# Reshaping a nanobody against a Mycobacteroides DUF3558 protein

The target is a DUF3558 domain-containing protein from Mycobacteroides.

Target sequence: MATSRCVRPAVAAVSAALLVSCSHSGIQPSASTTSAVTTTTSAAATNAKGRPTVTFDPCTQIPAGVIAQQKLDRRPPKPNRSSDGDIENNTCGYLAQKDYGVTVAASNYTLDMDKKAYPDSTELEINGRRARSFHLFEGNTDTCAIDVEAPFGVYGVKIDSTSSKFGEFPDCLAAARAHLDAFLPYLRA

Starting nanobody, numbered sequentially along the chain: QVQLQESGGGLVQPGGSLRLSCAASGFTISTYAMGWFRQAPGKEREFVAASSWVEDTTNYADSVKGRFTISTDNAKNTVYLQMNSLNSGDTAVYYCAALKPPGWHNYRRKNFDYWGQGTQVTVSS

All structures and shifts in binding described here come from computation, not experiment.

## The CDR3 loop and its CDR2 neighbor

The first mutant is Arg109Glu, which reverses the charge of a binder CDR3 residue that forms a salt bridge with target Glu138. Predicted binding is stronger, and this design becomes the reference, on which further swaps are made. Glu109 has no steady target contact, but binder Arg108 now pairs with Glu138, suggesting that one arginine is enough for this acid.

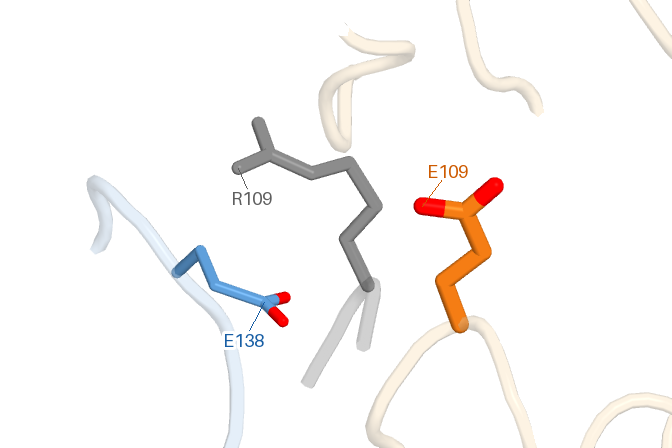
Arg109Glu, with the old side chain in gray, the new one in orange and target Glu138 in blue. Each close-up shows one of several predicted models, with close polar atoms joined by dashes; the discussion ignores those that don't recur across predictions.

Val54Ile/Arg108Gly alters both loops. In CDR2, the Val54 backbone hydrogen-bonds to target Lys78. Arg108 lies against target Tyr118, pairs with Asp120 and Glu138, and bonds to the backbone of His135 and Leu136. The calculation strongly disfavors the mutant and yields no reliable bound arrangement. Losing the arginine's network is the likelier cause, though the swaps are not separated.

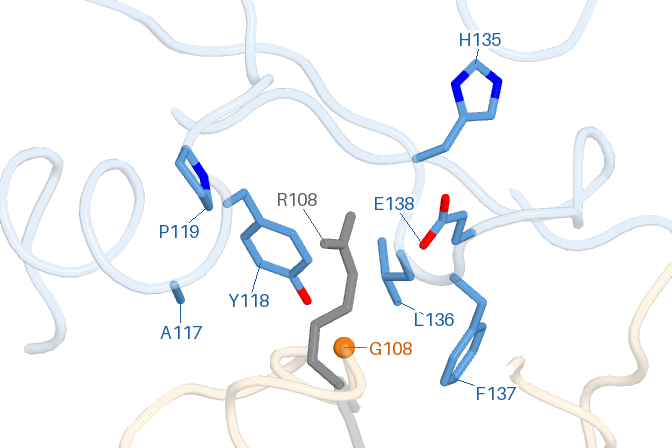
Arg108Gly beside target Tyr118 and the stretch from His135 to Glu138.

Asn59Arg replaces a CDR2 amide that touches target Phe137 and hydrogen-bonds to Thr143. Predicted affinity falls sharply. The complex is too uncertain to read contacts from, but a long, charged side chain may not fit here.

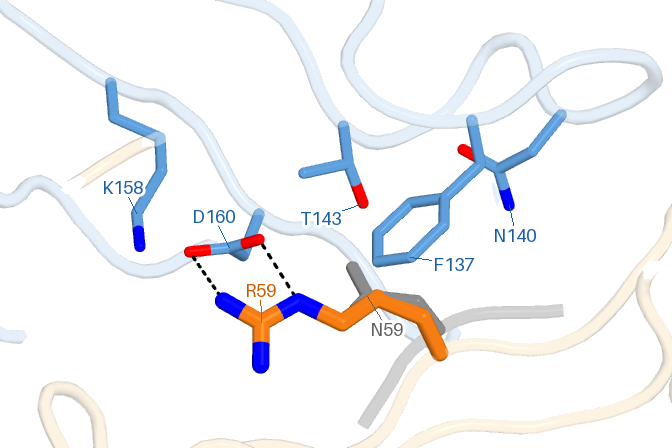
Asn59Arg among target Phe137, Asn140, Thr143, Lys158 and Asp160.

Val54Ile/Phe112Trp revisits the valine beside target Lys78 and enlarges a CDR3 ring that has no steady target contact. The modelled interface improves, and both swaps enter the reference. Ile54 keeps the backbone bond, while Trp112 only grazes target Phe137. Binder Asn106 gains a hydrogen bond to target Tyr109, and binder Lys110 one to the backbone of target Lys116, so CDR3 may settle differently. Neither swap can claim the gain alone, but the tolerance of Ile54 points to Arg108Gly as the earlier problem.

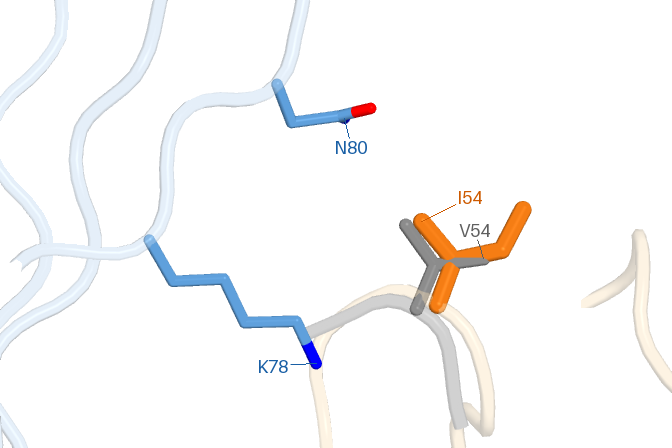
Val54Ile next to target Lys78 and Asn80.

Asn106Asp puts a charge on the binder residue that hydrogen-bonds to target Tyr109. Predicted binding is about the same, and the reference keeps asparagine. Aspartate only brushes target Tyr109 and Tyr118, and binder Asp56 loses its salt bridge to target Arg75. The bond to Tyr109 seems dispensable when the side chain keeps its size.

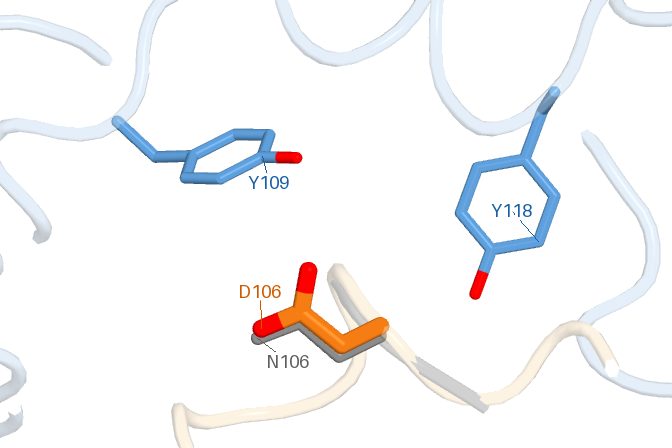
Asn106Asp with target Tyr109 and Tyr118.

## The target's strands and flanking loops

Asn59Gly/Trp104Pro trims two side chains. Asn59 contacts target Phe137 and Thr143. Trp104 spreads over a target surface that includes Thr103, Ala105, Phe134 and Lys158, hydrogen-bonding to Asp147 and, through its backbone, to Tyr118. The mutant is superior by the score and becomes the reference. Gly59 makes little contact, and Pro104 rests on target Asn89, Ala105, Ser107 and Tyr109. Binder His105 now meets target Phe134 and Leu136, and binder Thr57 bonds to target Lys158. Removing bulk may let neighbors move in, although each swap's share is unknown.

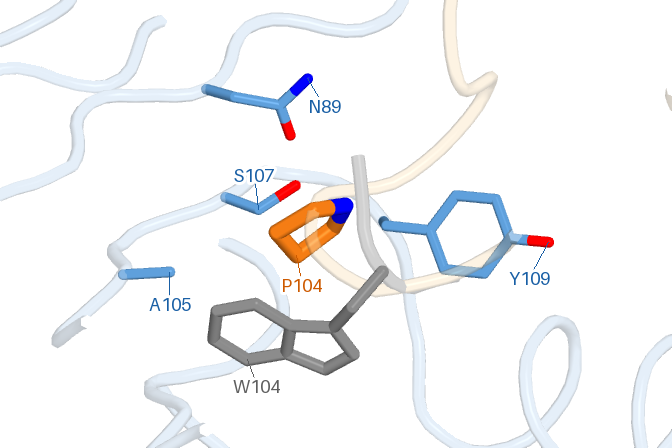
Trp104Pro, with the old binder laid onto the new pose, near target Asn89, Ala105, Ser107 and Tyr109.

In Thr58Glu, an acid replaces a CDR2 threonine that leans on target Thr162. Predicted binding is weaker. Glu58 scarcely reaches target Thr143 and Thr162, and binder Glu109 ends up near the like charge of target Glu138. The compact threonine probably fits better than a flexible carboxylate that prefers water.

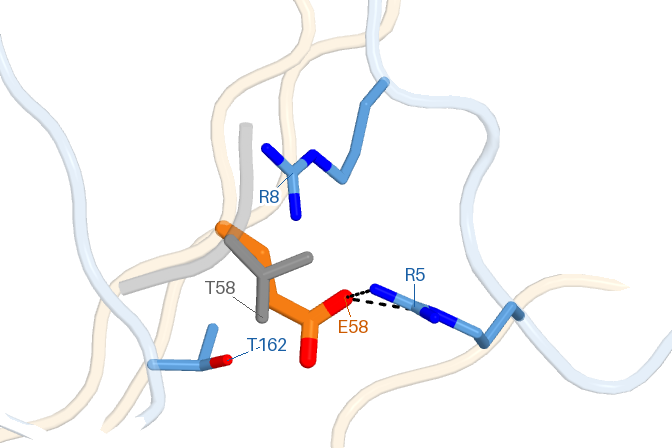
Thr58Glu with target Thr162, Arg5 and Arg8.

Pro102Lys/Arg108Ser changes a proline in light contact with target Asp84, Ile87 and Tyr109, along with the arginine that holds target Tyr118, Asp120 and the His135 backbone. The modelled interface deteriorates. Lys102 forms a salt bridge with Asp84, and Ser108 bonds to target Ala117 and Tyr118, but the links to Asp120 and His135 are gone. The new contacts may not repay that loss, or the loop may miss proline's stiffness.

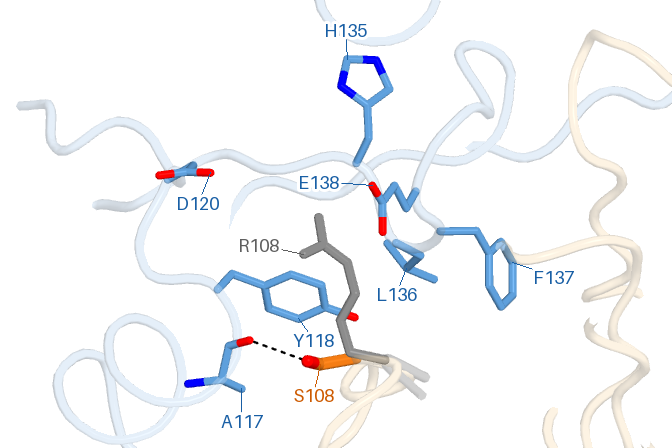
Arg108Ser near target Ala117, Tyr118, Asp120 and His135.

Asn106Trp places a large ring where the binder's amide bonds to target Tyr109 and sits against Tyr118. This mutant is far inferior by the score. Trp106 makes only glancing contact with Tyr118, and binder Thr58 and Asp62 lose their packing on the target. Since aspartate gives up the Tyr109 bond without penalty, bulk is the more plausible culprit.

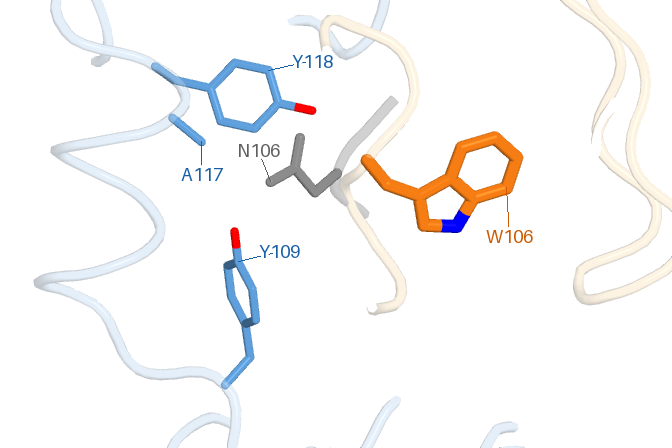
Asn106Trp beside target Tyr109, Ala117 and Tyr118.

Asp56Asn/Tyr107Glu neutralizes the acid paired with target Arg75 and Lys78, and replaces a ring lying on target Leu136 and Phe137. Predicted affinity drops steeply. Asn56 forms neither salt bridge, and Glu107 keeps only the existing backbone bond to target Tyr118. A carboxylate is probably a poor cover for that hydrophobic patch, but either swap could contribute.

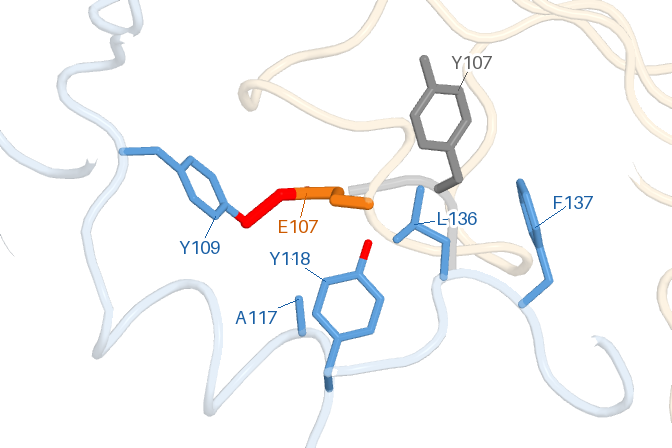
Tyr107Glu with target Tyr118, Leu136 and Phe137.

Pro104Gln exchanges the proline resting on target Asn89, Ala105, Ser107 and Tyr109 for a flexible, polar residue. The calculation favors it, and it is carried into the reference. The Gln104 backbone bonds to target Tyr118, while binder His105 gives up that bond and its contacts with target Phe134 and Leu136. Farther off, binder Trp53, Asp56 and Lys100 gain contacts with target Lys78, Lys158 and Asp84, respectively. The benefit may come from freeing the backbone more than from the glutamine side chain itself.

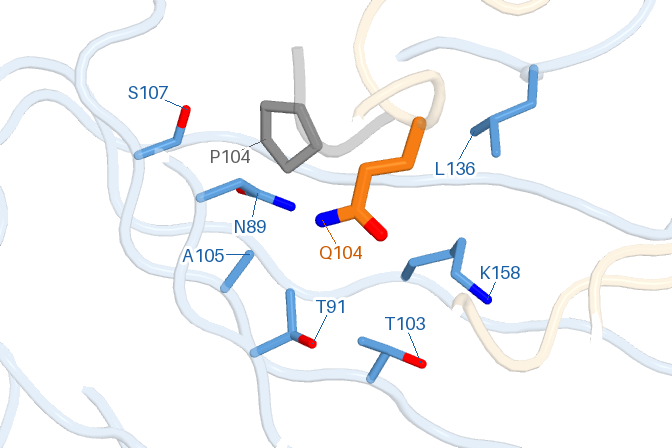
Pro104Gln among target Asn89, Thr103, Ala105, Ser107 and Lys158.

His105Gln/Arg108Ser involves two CDR3 residues. His105 touches target Ser107 and Tyr109 and hydrogen-bonds to Asp147, while Arg108 engages target Tyr118, Asp120 and His135 through Phe137. Predicted binding is much weaker. Gln105 contacts target Tyr109 and Phe134 without bonding to Asp147, and Ser108 holds only Tyr118. Both target acids lose these partners, which may explain the size of the drop.

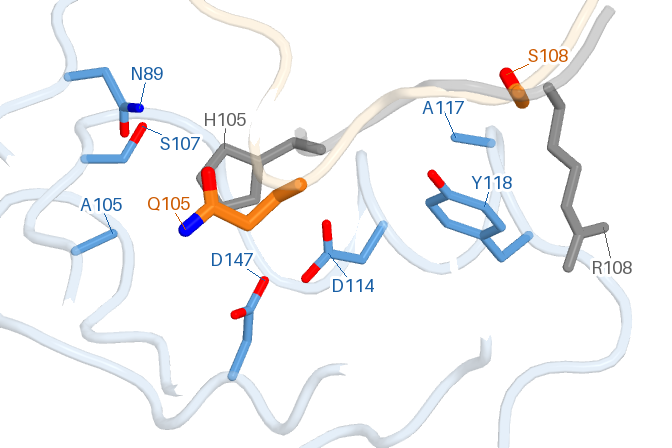
His105Gln/Arg108Ser near target Ser107, Ala117, Tyr118 and Asp147.

His105Glu changes only the histidine that bonds to target Asp147. Predicted affinity falls. Glu105 finds hydrogen bonds to target Asn89 and Ser107 and, by its backbone, Tyr118, but the Asp147 bond disappears. Histidine can donate a hydrogen bond to that acid, whereas glutamate would tend to repel it, and the new bonds apparently do not compensate.

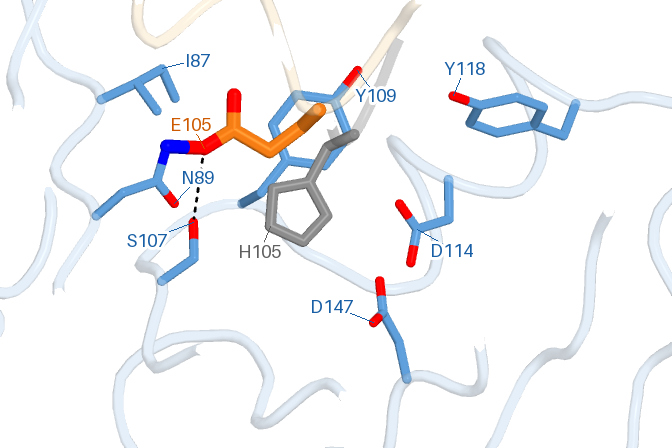
His105Glu with target Asn89, Ser107, Tyr109, Tyr118 and Asp147.

## CDR2 between target Lys78 and Phe137

Ile54Lys/Asp56Asn makes CDR2 more positive. Ile54 just brushes target Asn80, while Asp56 pairs with target Arg75 and Lys78 and bonds through its backbone to Lys158. Predicted affinity is essentially unchanged, so the reference stands. Lys54 lies against Asn80 and forms a backbone bond to it. Asn56 loses the salt bridges but hydrogen-bonds to Lys78 and keeps the Lys158 link. A neutral amide seems able to serve here, unless Lys54 masks its cost, which casts more suspicion on Tyr107Glu in the earlier pair.

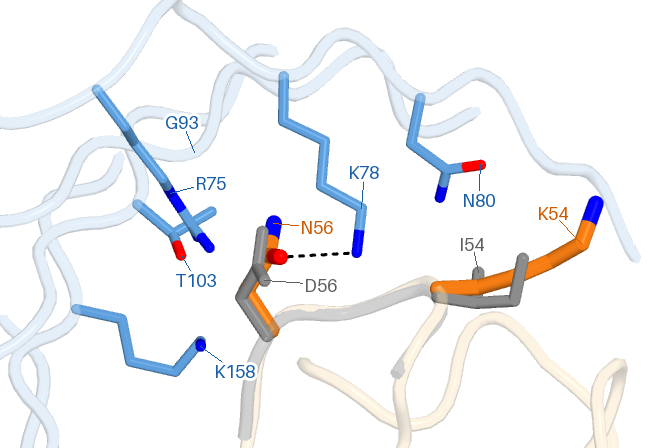
Ile54Lys/Asp56Asn beside target Arg75, Lys78, Asn80 and Lys158.

Asp56Gly removes the side chain that pairs with target Arg75 and Lys78. The modelled interface deteriorates badly. Gly56 has only faint contact with target Lys158 and Asp160, and binder Trp53 also loses its hold on Lys78. A polar side chain that reaches this lysine probably steadies the loop, and glycine's flexibility may add to the damage.

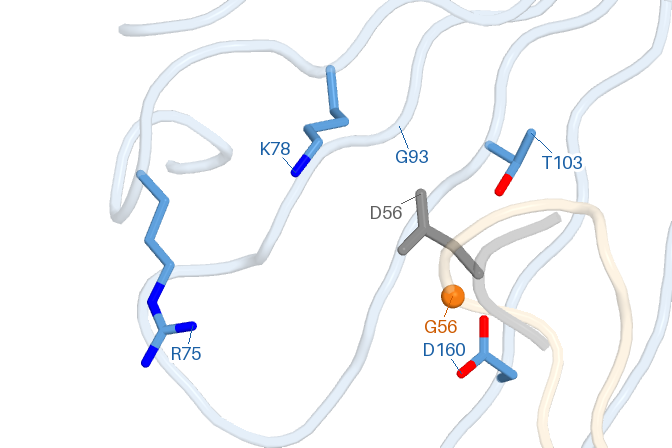
Asp56Gly with target Arg75, Lys78 and Asp160.

Gly59Leu adds a branched hydrophobic group where the binder only skims target Phe137, Asn140 and Thr143. It is heavily disfavored by the calculation. Leu59 does pack against Phe137 and Thr143, but binder Thr57 loses Phe137, and binder Trp53 and Asp56 lose contacts with target Lys78 and Lys158. Together with the arginine result, this suggests that a large residue here displaces the rest of CDR2.

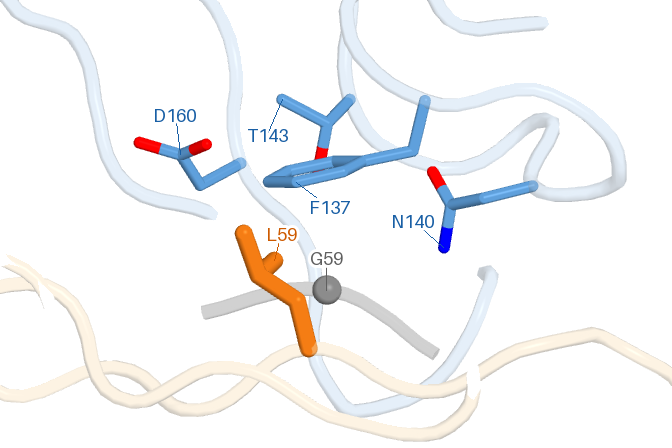
Gly59Leu among target Phe137, Asn140, Thr143 and Asp160.

## The whole interface

The best design is the reference established by Pro104Gln, which differs from the start by Val54Ile/Asn59Gly/Trp104Gln/Arg109Glu/Phe112Trp. Its predicted binding is far stronger than that of the starting nanobody, and its interface is modelled with confidence.

Final sequence: QVQLQESGGGLVQPGGSLRLSCAASGFTISTYAMGWFRQAPGKEREFVAASSWIEDTTGYADSVKGRFTISTDNAKNTVYLQMNSLNSGDTAVYYCAALKPPGQHNYREKNWDYWGQGTQVTVSS

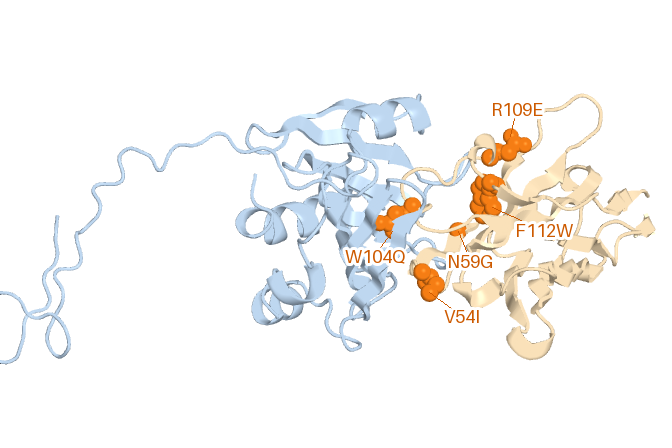
The final complex, with the target in pale blue, the binder in pale orange and the side chains that differ from the start as orange spheres.

In CDR3, the predictions favor a histidine at 105 to bond with target Asp147, an aromatic ring at 107 over target Leu136 and Phe137, and an arginine at 108 to reach target Asp120 and the backbone of His135 and Leu136. The evidence for 107 and 108 comes only from paired swaps. Binder position 106 suits a small polar residue, glutamine is preferred to proline at 104, and glutamate is preferred to arginine at 109.

In CDR2, they favor aspartate at 56, or possibly asparagine, to engage target Lys78, along with threonine at 58 and a small residue at 59. The binder's framework adds contacts that no swap tests, including Phe47 on target Phe137 and Lys65 paired with target Asp142.

The swaps to avoid, by these predictions, are bulky residues at binder positions 59 and 106, glycine at 56, glutamate at 58, 105 and probably 107, and most likely any drastic shortening of Arg108. A new contact is best judged by what happens around it, because several swaps that add one cost their neighbors others.